Nanobody design against a gammaproteobacterial recombinase family protein

The target is a recombinase family protein from Gammaproteobacteria.

Target sequence: MSAQIGYIRVSSVLQNTERQLLNVELDKIFEDKCSGKDTERPALKQLLEYAREGDVVHCHDISRMARNTEDLLRLVKDFNADGITLKFHKENFIFDGTNNPMQQLMLTMLGGIYQFERTMNWFN

Starting nanobody, numbered sequentially along the chain: QVQLVESGGGSVQPGESLRLSCQASGRIDDFYSMAWYRQAPGKQRELVARIFSDGSTEYGDSAWGRFTISRDNTRNTVYLQMTSLNVEDTAVYYCNGALLEPGPGRVYSLYWGRGTQVTVSS

Here is the predicted structure of the unmutated complex.
């Protein structure tokens, strides 16, 4: 059976409760808290170990899950390699591992942004 | 294994009140939170009210001071008192429970009731 899984990340500094994914019927939610430095994501790690082929992982927006462009590309690759669909609701991005032309365009564009970011870091 | 059963729905006229009940098969004080959601035809499911284990509450925009969530731990029941109902409140109302699981991260298993219909018409 396919599970509908939510990933939520909240800041302990400015946010008090979760308003992410309120409109999505979920079976399970994995929640990480930002402790200021955001170096640990134990719930995301548990989610990666929990999810199975055919599952759908929902996240409100990219910044709630991925730290940067490289992290996003790695997460998409890891989820899709296991047959898991990743959906970002704010951006309306869906990555299900198919050769869908829209998904390929998004992945190519993100790859280009990542390479640009690396180039700029070398010049700074 | 936790089952949630809603009751108290029905047809009423604008301005009237209803009280919805959600009875759990397990102890509701074991839940991190209990909530009421609603879904009108053609619309997305939305939060109406939530009550946390410490007694604090959270209300969705649609409640606007007209709805009150409460709980009775001895009856394992969560209530939604709805007053000043209008046609826009017509929806299926769902009970939801979030059970916090042990582990290094915060993981919630979500349980949903079957829903109870509320219809407001003149």

All structures here are modelled, and all effects on binding are predictions that no experiment has tested.

The first variant is P104Q+V107D+L110Y, all in CDR3. Pro104 rests on target Gln46 and Val107 on target Lys28 and Phe30, while Leu110 lies against target Leu26, Asp27 and Ile29, pairing backbones with Asp27. Modelled in complex with the target, this variant is seemingly a far weaker binder. It has no reliable pose. A charge beside Phe30 or a bulky ring at 110 could be responsible, but the effects cannot be separated.

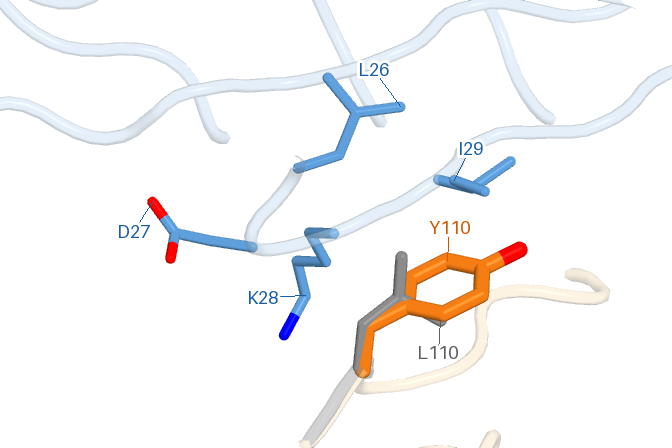
L110Y laid onto the earlier pose near target Leu26 to Ile29, with the old side chain gray, the new one orange and target residues blue. Throughout, dashed lines are the polar contacts of just the one model drawn; the description keeps to bonds found in a majority of the models.

In E58D+S109Q, Glu58 of CDR2 only grazes target Thr17, Glu18 and Arg19, and Ser109 of CDR3 hydrogen-bonds to target Lys28. The pair is predicted to improve affinity and becomes the current lead. Asp58 just brushes Thr17. Gln109 keeps the Lys28 bond and also reaches the backbone of target Asp27, so its longer polar side chain is the likelier contributor.

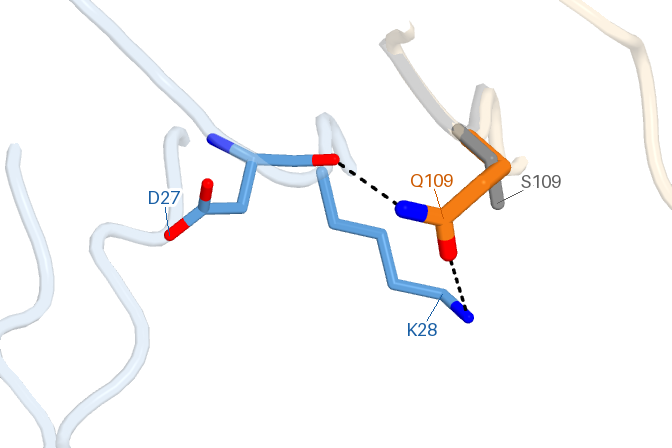
S109Q with target Asp27 and Lys28.

D58E reverses one of those replacements, at a residue barely in reach of target Thr17. The change is not expected to alter affinity, and Asp58 stays. Glu58 merely skims target Arg19, which suggests that the previous gain comes from Gln109.

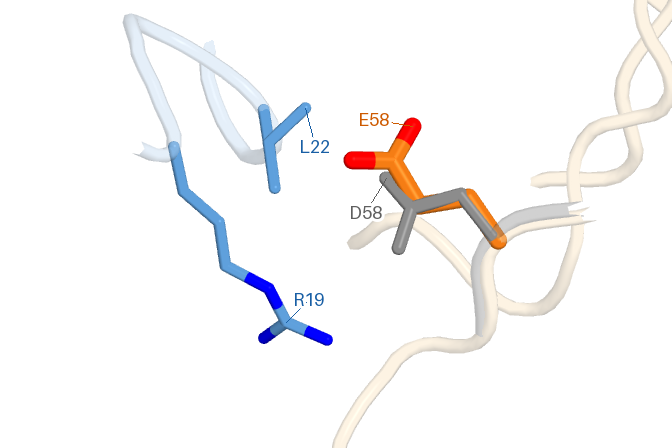
D58E near target Arg19 and Leu22, with the old binder laid onto the new pose.

F31L+V107I+Y108I alters Phe31 in CDR1, which has no stable contact, Val107 on target Lys28 and Phe30, and Tyr108, which lies against target Ile29 and Glu31 and pairs backbones with Ile29. The modelled variant is seemingly a stronger binder and takes over as the current lead. Leu31 still makes no lasting contact, Ile107 extends to target Gln46, and Ile108 keeps only the backbone bond. Binder Leu47 and Asp54 gain hydrogen bonds to target Asn23 and Asn16, and binder Arg106 no longer sits near the like charge of target Lys33. Isoleucine favors an extended backbone, which may suit pairing with this target strand, though no single replacement can be credited.

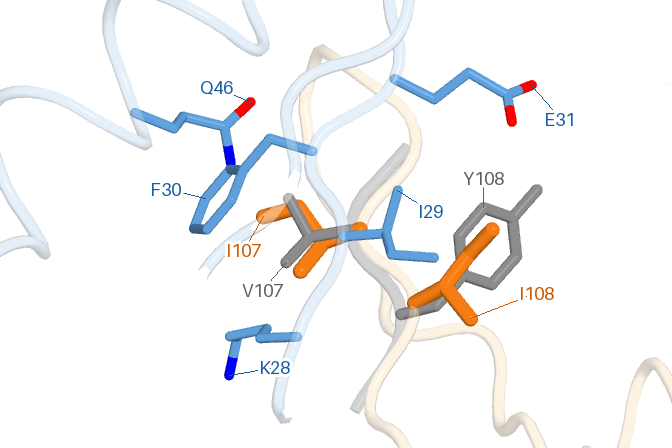
V107I and Y108I with target Lys28 to Glu31 and Gln46.

I108G+L110I changes the residues that pair backbones with target Ile29 and Asp27, with Leu110 also packing against the target. It is predicted to weaken affinity sharply and is dropped. No dependable pose emerges. Glycine may leave this stretch too flexible to pair, although Ile110 is not tested alone here.

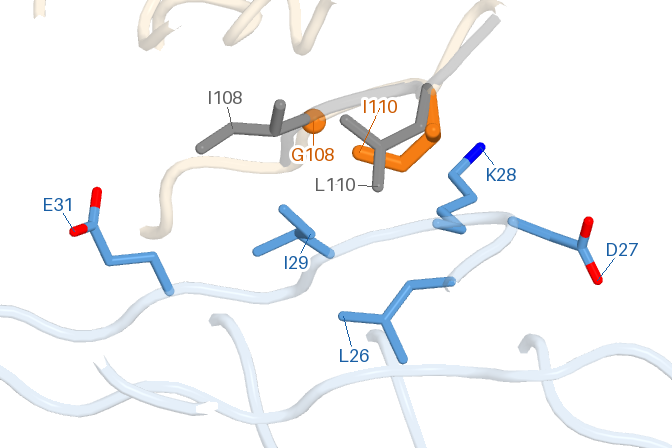
I108G and L110I with target Leu26 to Ile29 and Glu31.

In Y32L+R50K+P104Y, Tyr32 of CDR1 hydrogen-bonds to target Asn16, Arg50 of CDR2 bonds to the backbone of target Glu18, and Pro104 sits on target Pro42 and Gln46. The combined change decreases predicted affinity and is not kept. Leu32 and Lys50 lose steady contact, Tyr104 scarcely meets the target, and binder Asp54 lets go of Asn16. Leucine cannot replace a hydroxyl and lysine has less reach than arginine, so lost polar contacts plausibly contribute.

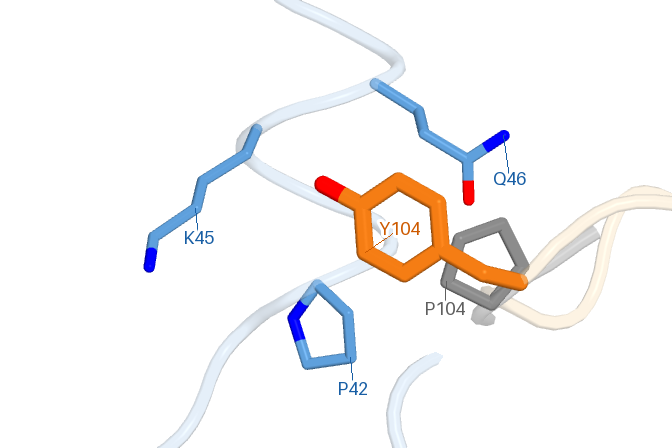
P104Y with target Pro42, Lys45 and Gln46.

S56N+P104L+I107H involves Ser56 of CDR2, which grazes target Asn16, Pro104 on target Pro42 and Gln46, and Ile107 on target Lys28, Phe30 and Gln46. This variant is modelled as a much weaker binder and is discarded. Its pose is unresolved. As in the first variant, Pro104 is removed and a polar group faces Phe30, and either could be the problem.

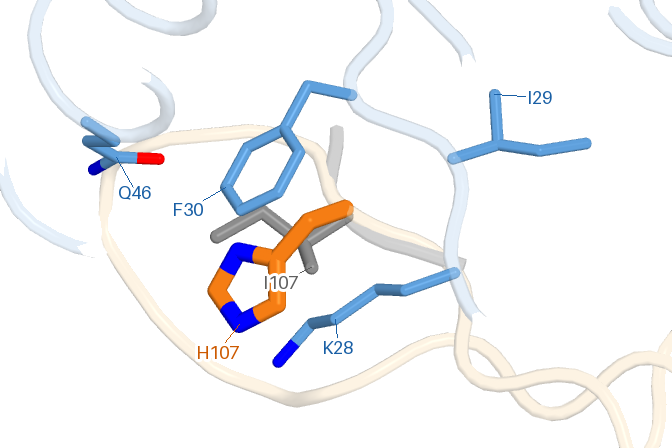
I107H with target Lys28, Ile29, Phe30 and Gln46.

Y59F+L110P replaces Tyr59 of CDR2, lightly touching target Arg19, and Leu110, seated on target Leu26, Asp27 and Ile29. The pair is expected to weaken affinity greatly and is set aside. Phe59 behaves like tyrosine, but Pro110 retains only the Ile29 packing. Proline has no amide hydrogen to donate, which probably explains the lost backbone bond to Asp27. Framework residues Arg45 and Leu47 also lose their salt bridge to target Glu25 and hydrogen bond to target Asn23, respectively.

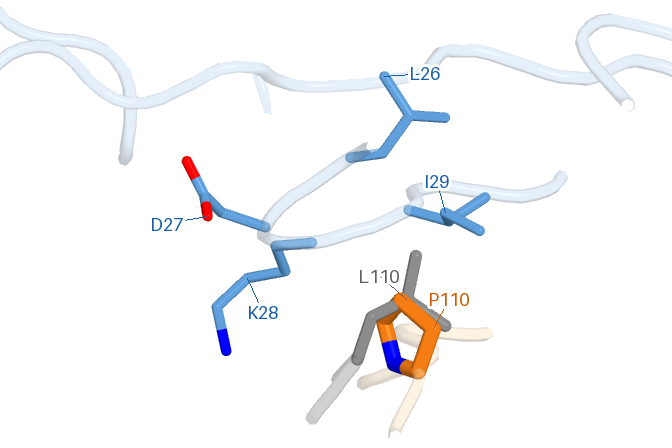
L110P with target Leu26 to Ile29.

In S56P+G103S+R106K, Ser56 and Gly103 hardly reach target Asn16 and Gln46, while Arg106 holds target Glu31 through backbone pairing, packing and a salt bridge. The change lowers computed affinity, and the current lead stands. All three new residues keep their predecessors' contacts, so these do not explain the result. Elsewhere, binder Gln44 replaces Leu47 in bonding to target Asn23, and Pro104 leaves Gln46, hinting at a small shift in pose.

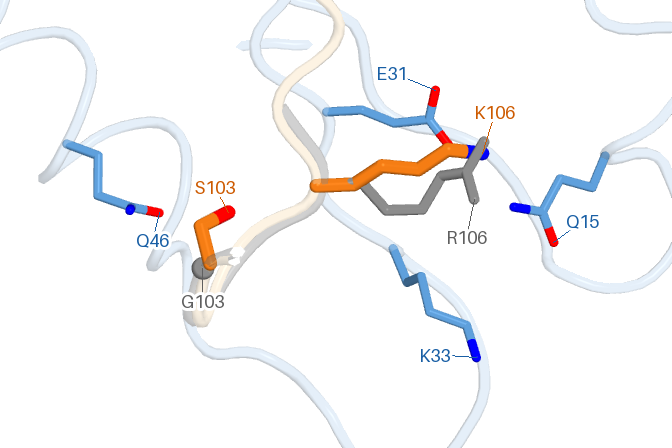
R106K and G103S with target Gln15, Glu31, Lys33 and Gln46.

G105P replaces a CDR3 glycine whose backbone hydrogen-bonds to target Gln46. In the modelled complex, this variant appears to be a stronger binder, and it becomes the current lead. Pro105 trades that bond for packing on Pro42, Ala43 and Gln46 of the target helix, while binder Pro104 gives up Gln46. The ring likely covers more of the helix and stiffens the loop.

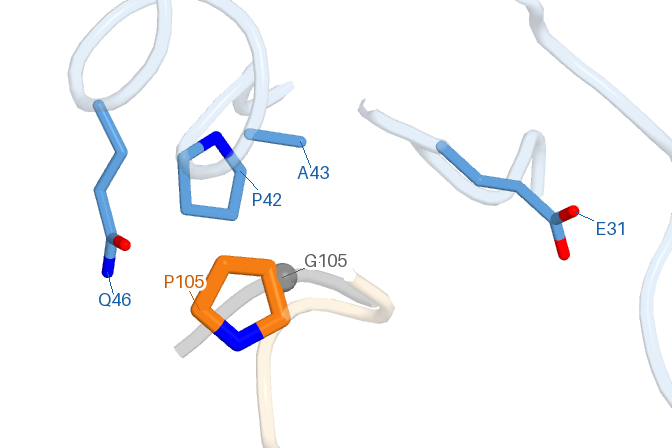
G105P with target Glu31, Pro42, Ala43 and Gln46.

L110I alone changes the leucine that packs on target Leu26, Asp27 and Ile29. It leaves predicted affinity about as is, and Leu110 stays. Isoleucine preserves both the packing and the backbone bond to Asp27. Either aliphatic shape seems to fit, which points to Gly108 as the trouble in I108G+L110I.

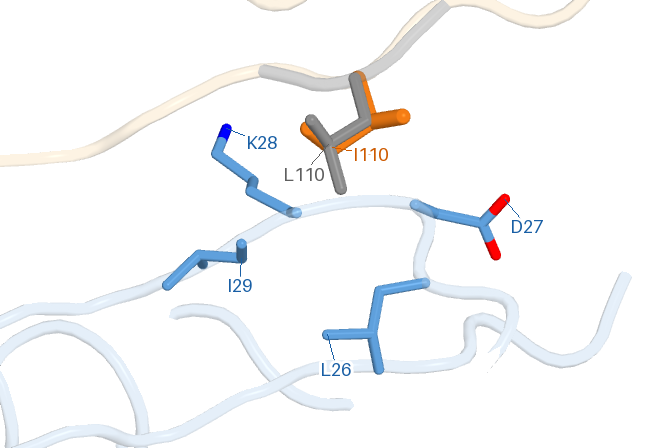
L110I with target Leu26 to Ile29.

D58E+P105G alters Asp58, which now forms a salt bridge with target Arg19, and Pro105 on the target helix. The change decreases predicted affinity substantially and is dropped. Glu58 keeps the bridge, Gly105 regains its bond to target Gln46, and Pro104 returns to that residue. Since D58E alone made little difference earlier, losing Pro105 is the probable cause.

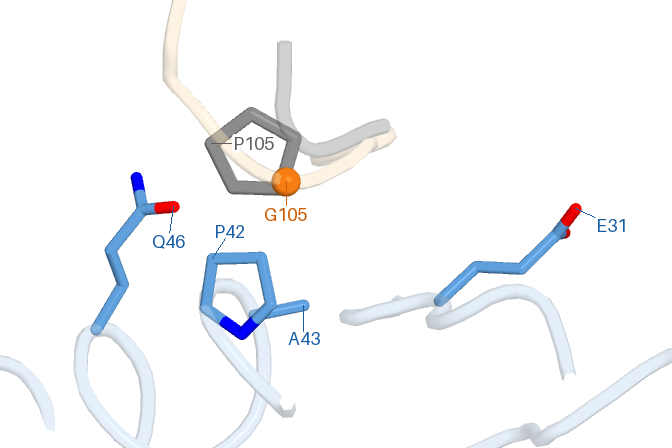
P105G with target Glu31, Pro42, Ala43 and Gln46.

Y59D puts an acid in place of the tyrosine that brushes target Arg19. The modelled variant is seemingly no different as a binder, so Tyr59 remains. Asp59 is just as marginal a contact, presumably too distant for its charge to help.

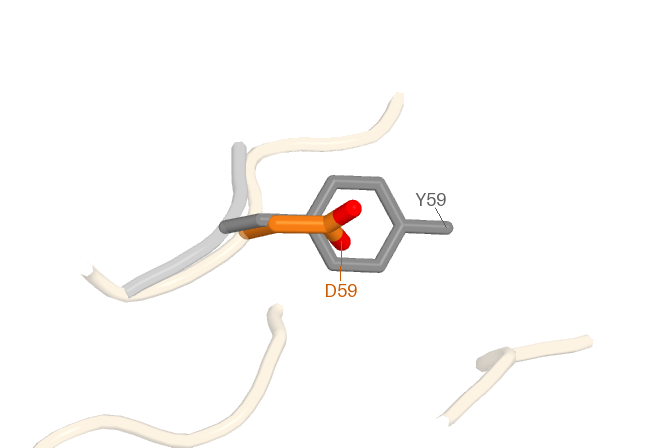
Y59D, with no target residue close enough to be drawn.

D58N removes the charge that bridges to target Arg19. It is predicted to leave affinity roughly unchanged and is not adopted. Asn58 only skirts target Asn16, Thr17 and Arg19. Binder Ser56 gains a bond to Asn16, and binder Arg50 no longer crowds the like charge of Arg19. The bridge may be worth little, or these changes may offset its loss.

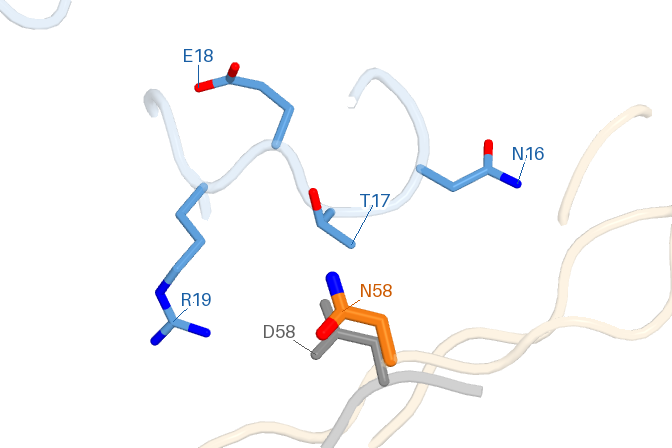
D58N with target Asn16 to Arg19.

D58S+R106A+I107G shortens the residues that engage target Arg19, Glu31, and the Lys28 and Phe30 pair, respectively. The change is expected to decrease affinity severely and is discarded. The binder finds no settled pose. Given the tolerance at 58, stripping two neighboring CDR3 side chains is the likelier cause.

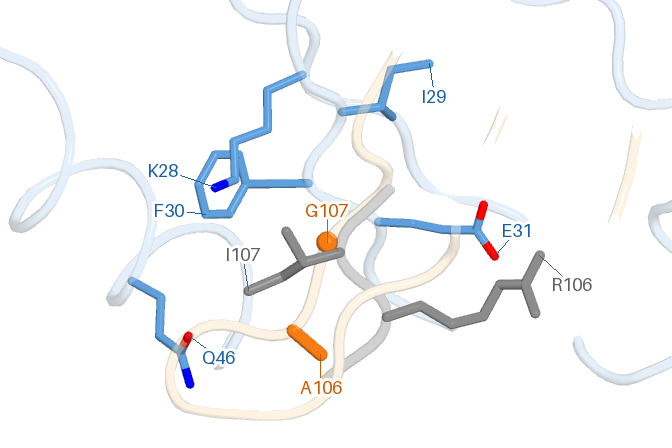
R106A and I107G laid onto the earlier pose near target Lys28 to Glu31 and Gln46.

The best design overall carries F31L+E58D+G105P+V107I+Y108I+S109Q. It is predicted to bind far better than the start, with a confidently modelled interface.

Final sequence: QVQLVESGGGSVQPGESLRLSCQASGRIDDLYSMAWYRQAPGKQRELVARIFSDGSTDYGDSAWGRFTISRDNTRNTVYLQMTSLNVEDTAVYYCNGALLEPGPPRIIQLYWGRGTQVTVSS

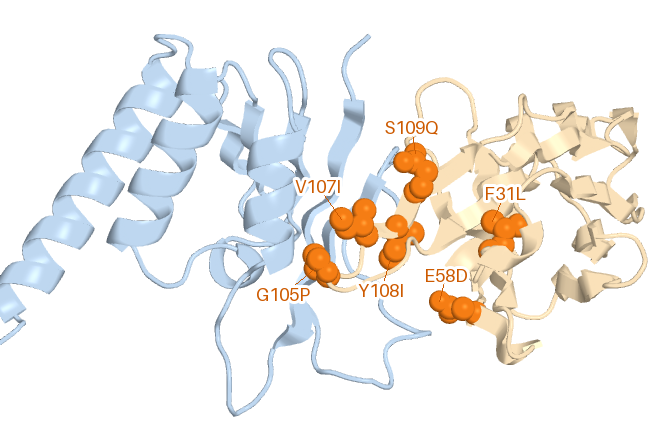
The final complex, with the target pale blue, the binder pale orange and side chains that differ from the start as orange spheres.

The predictions favor a CDR3 that runs along target Asp27 to Glu31, pairing backbones through binder positions 106, 108 and 110. They favor proline at 105 against the target helix, arginine at 106 for Glu31, a branched hydrophobic residue at 107 over Phe30, isoleucine at 108, glutamine at 109 for Asp27 and Lys28, and leucine or isoleucine at 110. Binder Glu101 adds a salt bridge to Lys28, and framework Tyr37, Gln44, Arg45, Leu47 and Trp112 hold the target loop from Leu22 to Leu26. Binder positions 58 and 59 appear tolerant.

The models argue against returning 105 to glycine. Glycine at 107 or 108, polar residues at 107, proline or tyrosine at 110, and replacements of Tyr32, Arg50, Pro104 or Arg106 also look best avoided, though each appears only in combination with other changes.